An isoleucine, exposed on a helix among polar and charged neighbours, marked the binding site on the DUF7660 domain-containing protein of Paenibacillus mucilaginosus. The binder was a nanobody of 120 residues. All structures and effects described here were computed from a prediction of the interface, and none was measured.

The target sequence, possibly one domain of the protein, was MNFPGNGQQVQSKEDFVRFLSELRINLSVHPAEWENRSLESYLEAMEAWLADSSADSSEPSWGTLAELLLAARIYE

The starting nanobody, numbered sequentially rather than by an antibody scheme, was EVQLVESGGGLVQAGGSLRLSCAASGFTLSTVDTYWYRQAPGKEREWVAAIDAGGYTFYADSVKGRFTISRDNSKNTVYLQMNSLKPEDTAVYYCNVNRIDPGGILKNYWGQGTQVTVSS

Modelled complex:
């Protein structure tokens, strides 16, 4: 199971719903690929990654939300 | 009582097709994610395919384009259509769900498995 690169292929609400399902399935079947498996550590990683990011933060998109969720699996 | 029963396995020549069934009782498959795994002798069990509660499907790279998972909610059954079978697909195939039971406890349920043998 492969995720889209940096989440740029996630462009609609429907894409994002499917992405979330894929993310949940990936956690279930490949948990060793995740460094942040508790809710607390995952939320902490989301916060840290976004705070450290230099990307334009003027308007989030479905793609930038997907990128955040992908990065949080392994950040820090 | 929660039960998962696989069927449809057998012996088939390479290039052939089989359809596996996983019939559930005691709960509704459309409320959980359902998984197919397989285990060849001497190997670790590996994930094959999944269908989520909402109907989205996901596949391991080794089976993409050849296998299709589907669900018939009226029969409370998940299927695995296996086409273009290869000898390396030989394994016992299991269906699996994880669900939170009425007592709030996450339970992991497996069927008994069905043997698929692909001869060259």
């Amino acid at each position: 199971m492969n995720f889209p690169g940096n989440g740029q292929q996630v462009q609609s609400k429907e894409d994002f719903v499917r992405f979330l399902s894929e993310l949940r399935i990936n956690l279930s079947v490949h948990p060793a690929e995740w460094e942040n498996r508790s809710l607390e550590s995952y939320l902490e990683a989301m916060e840290a990654w976004l705070a450290d990011s230099s990307a334009d933060s003027s308007e989030p998109s479905w793609g930038t939300l997907a990128e955040l969720l992908l990065a949080a699996r392994i950040y820090e | 009582e929660v039960q998962l029963v696989e069927s449809g396995g057998g012996l088939v020549q390479a290039g052939g097709s089989l359809r596996l069934s996983c019939a559930a009782s005691g709960f509704t498959l459309s409320t959980v994610d359902t998984y197919w795994y397989r285990q060849a002798p001497g190997k670790e069990r590996e994930w094959v395919a999944a269908i989520d509660a909402g109907g989205y499907t996901f596949y391991a790279d080794s089976v993409k384009g050849r296998f299709t998972i589907s669900r018939d909610n009226s029969k409370n059954t998940v299927y695995l259509q296996m086409n273009s079978l290869k000898p390396e697909d030989t394994a016992v195939y299991y269906c699996n769900v994880n669900r939170i039971d009425p007592g709030g406890i996450l339970k992991n349920y497996w069927g008994q498995g069905t043997q698929v043998t692909v001869s060259s």

That isoleucine was the target's Ile25, and the binder's Asp33 and Tyr35 in CDR1 and Ala50 and Phe58 in CDR2 gathered around it. Asp33 also formed a salt bridge with the target's Arg24, and Tyr35 a hydrogen bond with its Ser28. Elsewhere in CDR2, Asp52 hydrogen-bonded to the target's Ser21, while Tyr56 and Thr57 met its Arg18. From the framework, Trp47 lay against the target's Met1 and Val29, and Asp61 hydrogen-bonded to its Asn2. Every mutation was made in the nanobody, and each mutant was compared with the parent, the best design up to that point.

The mutant carrying Tyr56 to Asn and Phe58 to Tyr was predicted to bind far less tightly than the parent. Tyr56 had covered the target's Val17 and Arg18, and Phe58 its Met1, Ser21, Glu22 and Ile25. The mutant could not be placed reliably on the target. Losing one ring and adding a hydroxyl to the other may both have disturbed the packing.

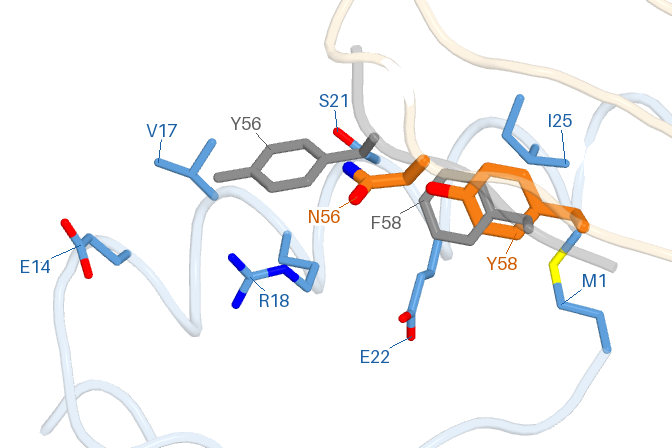
Tyr56 to Asn and Phe58 to Tyr are shown near the target's Val17, Arg18 and Ile25, with old side chains gray, new ones orange and target residues blue. The close-ups each come from a single predicted structure, whose polar contacts are dashed; the text counts only contacts that most of the models share.

Introducing Asp33 to Ala with Phe58 to Tyr lowered predicted binding sharply, and no dependable pose emerged. Alanine could not replace the carboxylate that had paired with the target's Arg24, and it offered less surface to Ile25. With position 58 also changed, the cost of that salt bridge remained unknown.

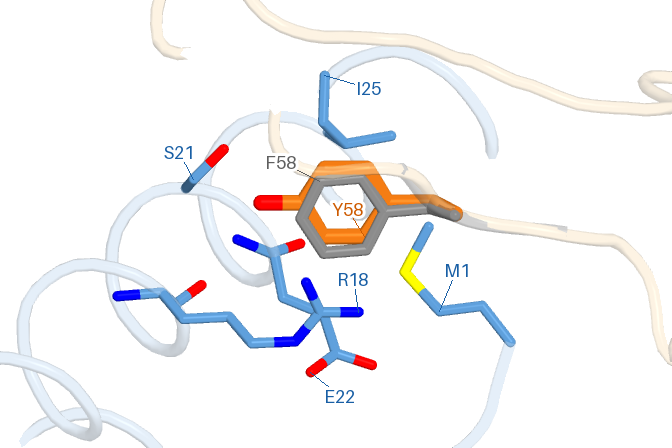
Phe58 to Tyr is shown near the target's Met1, Glu22 and Ile25, with the mutant laid onto the parent's pose.

If tested, the combination of Tyr56 to Leu and Thr57 to Ser was expected to come out behind the parent. Ser57 preserved the backbone hydrogen bond to the target's Arg18, a kind of bond that needs no particular side chain. Leu56 still rested on Arg18 but no longer reached Val17, suggesting that a branched aliphatic group covered this surface less well than a flat ring.

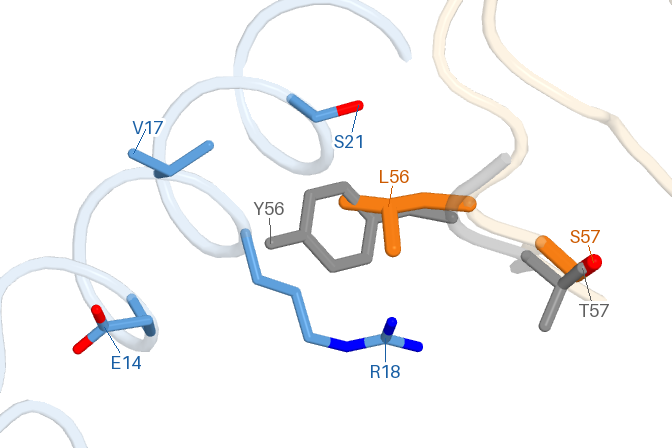
Tyr56 to Leu and Thr57 to Ser are shown beside the target's Val17 and Arg18.

The computed effect of Tyr35 to His with Phe58 to Leu was strongly negative. Tyr35 had lain across the target's Ile25, Ser28 and Val29, and Phe58 had also met Ile25. Both replacements were smaller, and histidine was ill placed to reproduce the reach of the tyrosine hydroxyl. The mutant had no convincing position on the target, perhaps because too much packing around Ile25 had gone at once.

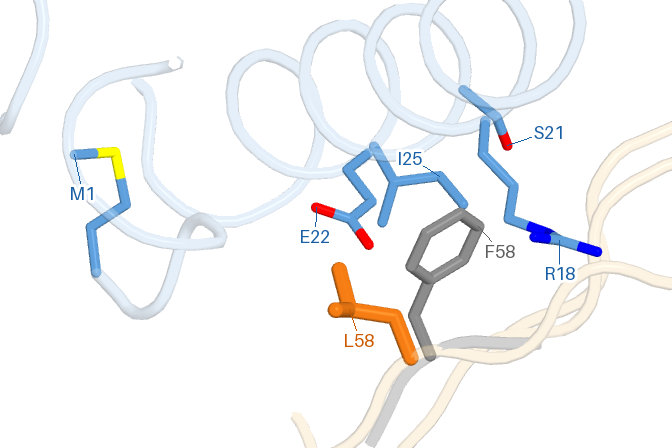
Phe58 to Leu is shown among the target's Met1, Ser21, Glu22 and Ile25.

With Tyr35 to Asp and, in CDR3, Asn98 to His, the nanobody was predicted to be a much looser binder, and its pose was uncertain. Asn98 had only grazed the target's Ser28. The other mutation looked the more disruptive, since it put a short, charged side chain where a ring had covered Ile25 and Val29, but this mutant could not separate the two.

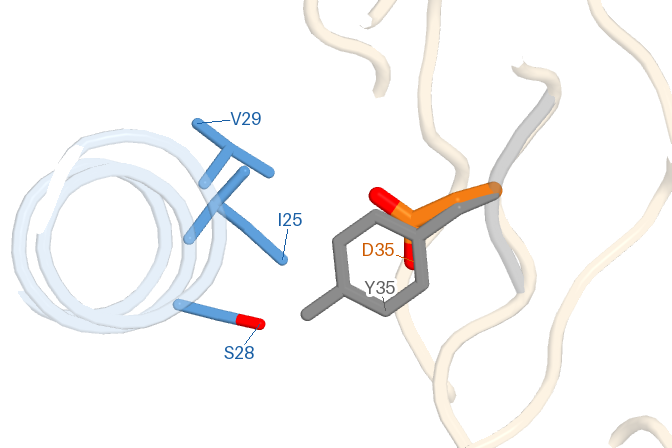
Tyr35 to Asp is shown near the target's Ile25, Ser28 and Val29, with the mutant laid onto the parent's pose.

The complex with the Phe58 to Trp mutant was modelled as far weaker than the parent's, and it did not settle into a credible arrangement. This single mutation showed that aromatic character was not enough. The phenyl ring had fitted among the target's Met1, Ser21, Glu22 and Ile25, and the larger indole probably could not be accommodated there.

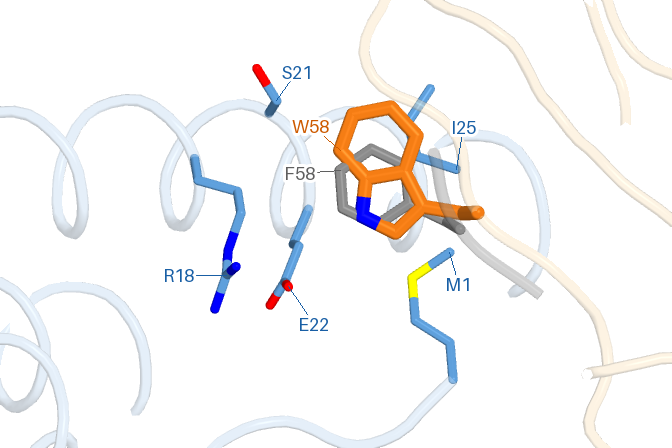
Phe58 to Trp is shown among the target's Met1, Ser21, Glu22 and Ile25.

Introducing Asp52 to Ser and Tyr56 to Asp reduced predicted binding. Ser52 gave up the hydrogen bond to the target's Ser21 and only brushed that residue and Arg24. Asp56 gained a salt bridge with Arg18 but left Val17, and the binder's Trp47 lost touch with the target's Met1. An exposed ion pair competes with water, which may be why this one did not offset the losses.

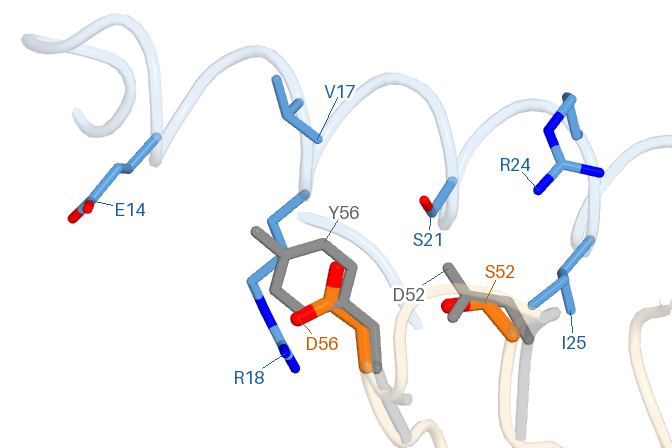
Asp52 to Ser and Tyr56 to Asp are shown near the target's Val17, Arg18, Ser21 and Arg24.

Leu106 to Arg, in CDR3, was expected to come out ahead of the parent in a test. Neither side chain made a lasting contact with the target, so the interface did not explain the gain. An effect on the loop's conformation or on overall charge was possible. This mutant became the parent, and in its model Tyr56 packed on the target's Arg18 but not Val17.

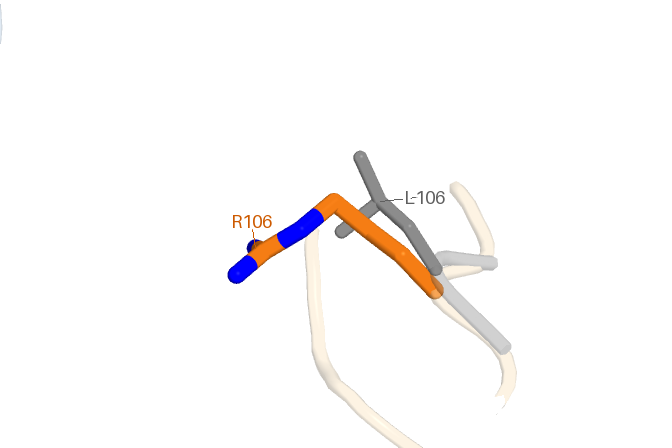
Leu106 to Arg is shown, with no target residue close enough to be drawn.

The effect of Asp52 to Ile with Tyr56 to Ile on predicted binding was negative. Ile52 traded the hydrogen bond to the target's Ser21 for packing on Ile25, while Ile56 scarcely reached Arg18. The binder's Asp33 lost its own contact with Ile25, and Thr57 its backbone bond to Arg18. The new hydrophobic contact thus seemed to displace existing interactions rather than add to them.

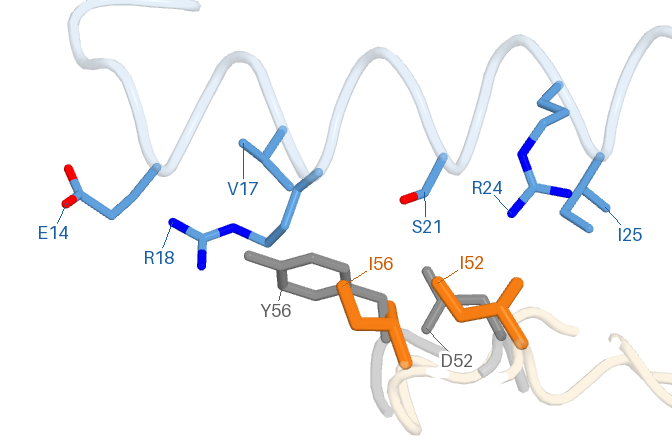
Asp52 to Ile and Tyr56 to Ile are shown near the target's Arg18, Ser21 and Ile25.

Tyr35 to Asp, this time alone, gave a binder predicted to be far looser than the parent, with no trustworthy pose. The mutation therefore needed no help from His98 to disrupt the model. It removed the ring that had covered the target's Ile25 and Val29 and the hydroxyl that had bonded to Ser28, and it probably left a charge poorly solvated against nonpolar side chains.

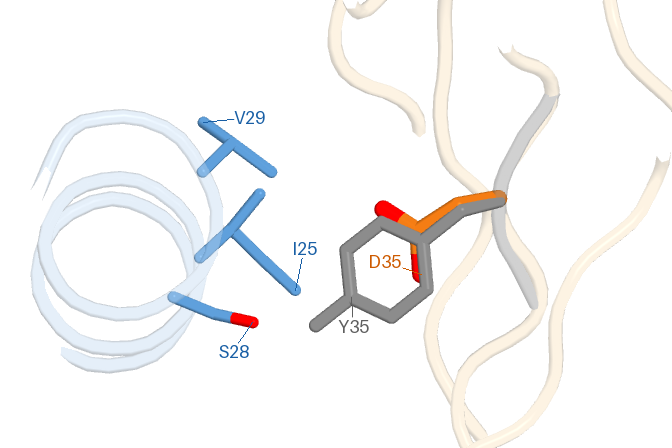
Tyr35 to Asp is shown by the target's Ile25, Ser28 and Val29, with the mutant superposed on the parent's pose.

The mutant with only Phe58 to Tyr was computed to bind less tightly than the parent. The ring stayed on the target's Met1, Glu22 and Ile25 but left Ser21. Other binder residues slipped too: Trp47 from Met1, Ala50 from Ile25, and Asp52 from its bond to Ser21. Making room for one hydroxyl had apparently shifted a closely fitted interface.

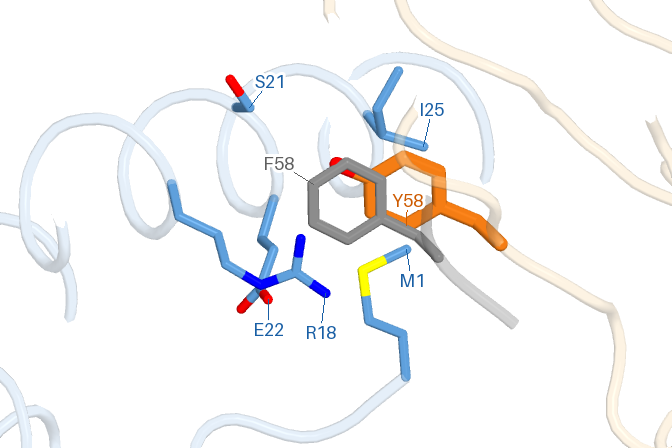
Phe58 to Tyr is shown among the target's Met1, Ser21, Glu22 and Ile25.

Introducing Tyr56 to Arg and Thr57 to Gln weakened predicted binding. Arg56 still packed on the target's Arg18, and Gln57 kept the backbone hydrogen bond to it, so the contacts gave no clear reason. Exchanging a rigid ring for a flexible side chain of the same charge as Arg18 may have contributed.

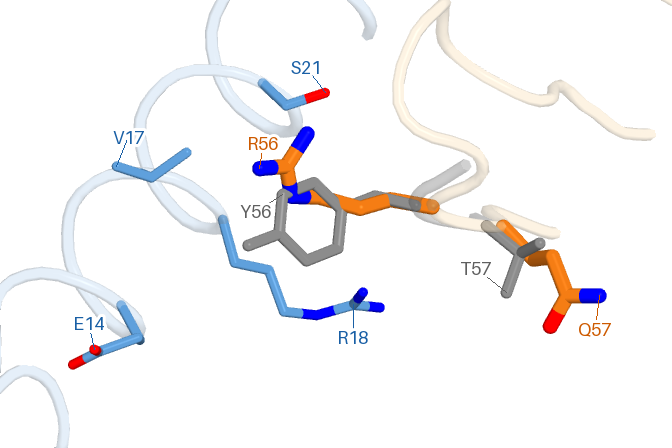
Tyr56 to Arg and Thr57 to Gln are shown beside the target's Val17 and Arg18.

In a test, Asp52 to Ala with Gly54 to Arg, both in CDR2, was expected to finish ahead of the parent. Ala52 lost the hydrogen bond to the target's Ser21 and sat lightly against it and Ile25. Arg54 just reached Val17, where glycine had made no stable contact. Tyr56 now packed on Ser21 as well as Val17 and Arg18, and Phe58 also met Arg18. A small, uncharged residue at position 52 may have let the rings settle closer, although neither mutation could be credited alone. Both were carried forward with Arg106 as the new parent.

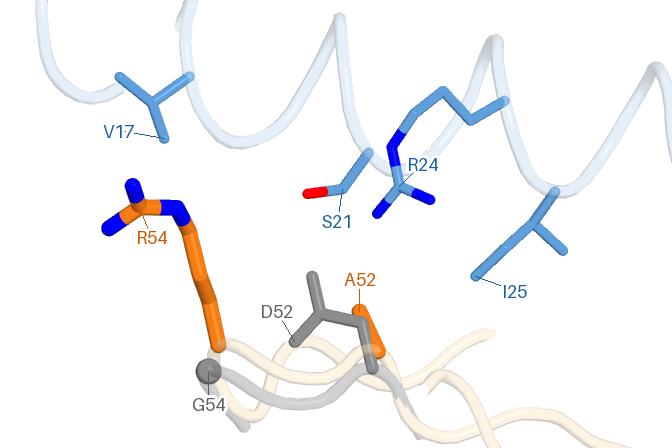
Asp52 to Ala and Gly54 to Arg are shown near the target's Val17, Ser21 and Ile25.

The modelled effect of Tyr56 to Ala with Phe58 to Met was unfavorable. Ala56 left the target's Val17 and only skimmed Arg18 and Ser21. Met58 held Glu22 and Ile25 and reached Asn26, but gave up Met1, Arg18 and Ser21. The binder's Trp47 also came away from Met1, and Thr57 lost its bond to Arg18. A methyl group and a flexible chain seemed poor substitutes for the broad faces of the rings.

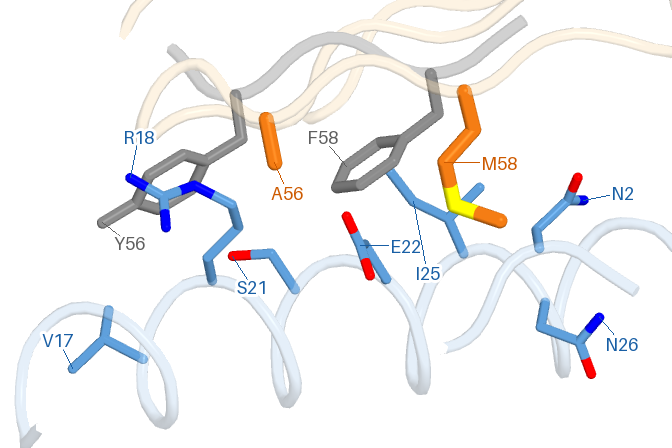
Tyr56 to Ala and Phe58 to Met are shown near the target's Arg18, Glu22, Ile25 and Asn26.

Tyr56 to Leu with Thr57 to Asp yielded a binder predicted to be much looser than the parent. Leu56 kept only the target's Arg18, Asp57 made no persistent contact, and the binder's Phe58 drew away from Arg18. An acid near this arginine might have been thought helpful, yet no salt bridge formed and the backbone bond disappeared. Leu56 had fared less badly beside Ser57, which hinted at a cost from the aspartate, though the parents differed.

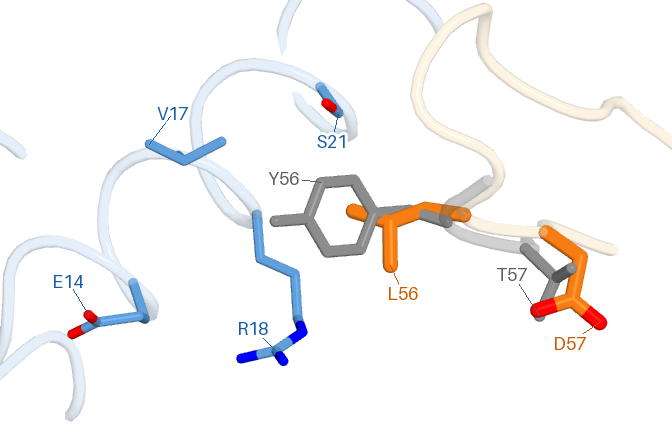
Tyr56 to Leu and Thr57 to Asp are shown beside the target's Val17, Arg18 and Ser21.

The mutant carrying Arg99 to Ala and Lys107 to Arg was predicted to bind about as tightly as the parent. Neither CDR3 position engaged the target consistently, before or after, which fitted the neutral result. The mutations were not kept.

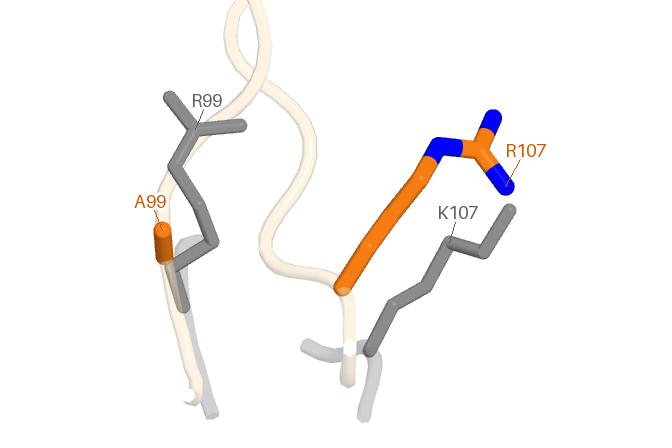
Arg99 to Ala and Lys107 to Arg are shown, with no target residue near enough to appear.

Introducing Tyr56 to Arg with Thr57 to Ala cut predicted binding steeply and left the pose unresolved. The ring that had spanned the target's Val17, Arg18 and Ser21 again gave way to a positive charge. Alanine could in principle have kept the backbone bond to Arg18, so it was unclear why this pair did worse than Arg56 with Gln57 had on the earlier parent.

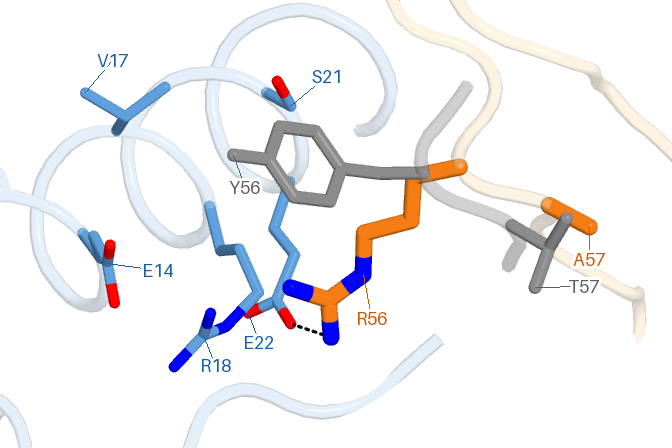
Tyr56 to Arg and Thr57 to Ala are shown near the target's Val17, Arg18 and Ser21.

Phe58 to Tyr, now made in the parent containing Ala52 and Arg54, was expected to fall behind it if tested. Tyr58 gained a hydrogen bond to the backbone of the target's Glu22 and kept its packing on Met1, Glu22 and Ile25, but it left Arg18 and Ser21. The binder's Tyr56 lost Val17, and Thr57 its bond to Arg18. Even with a partner, the hydroxyl appeared to cost more in fit than it returned.

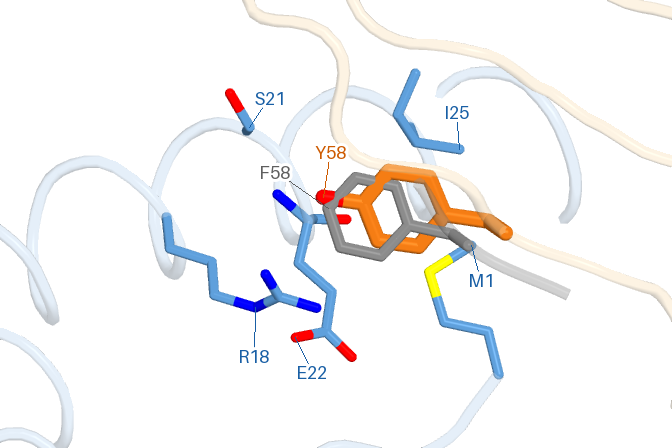
Phe58 to Tyr is shown among the target's Arg18, Ser21, Glu22 and Ile25.

The predicted effect of Ala52 to Asp with Arg106 to Leu, which restored both starting residues, was negative. Asp52 regained its hydrogen bond to the target's Ser21, while the binder's Tyr56 lost its packing on Ser21 and Val17. Position 106 remained out of contact. This fitted the idea that aspartate hindered the ring, but undoing the favorable Arg106 mutation could also have accounted for the decline.

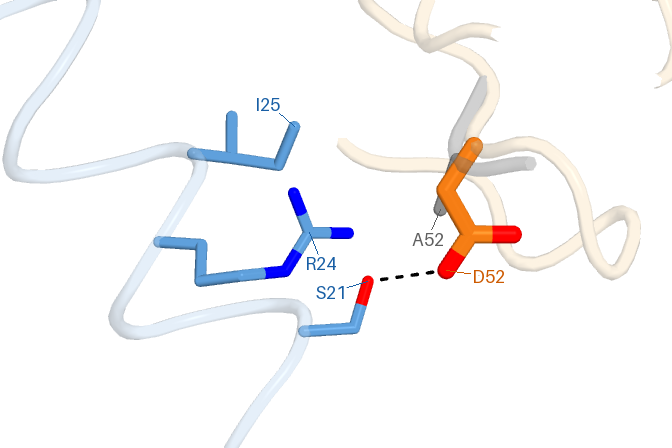
Ala52 to Asp is shown near the target's Ser21, Arg24 and Ile25.

The best design overall thus carried Asp52 to Ala, Gly54 to Arg and Leu106 to Arg. It was predicted to bind far better than the starting nanobody, with moderate confidence in the modelled interface.

Its sequence was EVQLVESGGGLVQAGGSLRLSCAASGFTLSTVDTYWYRQAPGKEREWVAAIAARGYTFYADSVKGRFTISRDNSKNTVYLQMNSLKPEDTAVYYCNVNRIDPGGIRKNYWGQGTQVTVSS

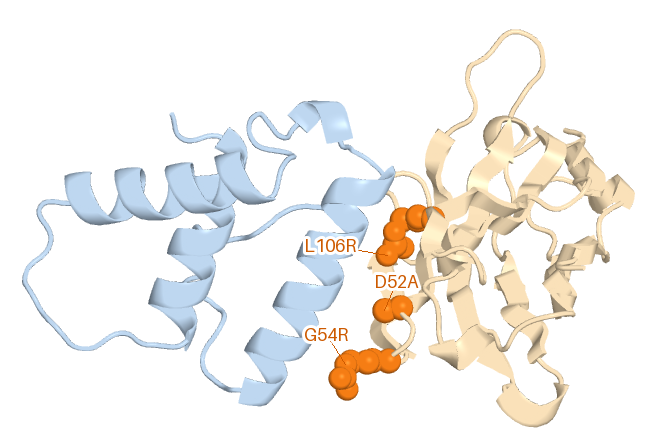
The whole final complex is shown with the target pale blue, the binder pale orange and the side chains that differ from the start as orange spheres.

For this target, the predictions favored a binder that laid well-fitted aromatic rings along the helical surface from Val17 to Val29. The clearest preferences in the binder were for phenylalanine at position 58, where both tyrosine and tryptophan did worse, and for tyrosine over aspartate at position 35, covering the target's Ile25 and Val29 and bonding to Ser28. Tyr56 also appeared important, since every mutant lacking it declined, although each carried a second mutation. Around these rings, the favored design kept Asp33 paired with the target's Arg24, the Thr57 backbone bonded to Arg18, Ala50 against Ile25, and Trp47 against Met1 and Val29.

The predictions also favored a small alanine at binder position 52 together with arginine at 54, and arginine at 106 for reasons the contacts did not reveal. They weighed against extra bulk at position 58, a charge at 35, and the loss of the ring at 56. Above all, they did not favor a new hydrogen bond or salt bridge that came at the expense of aromatic packing.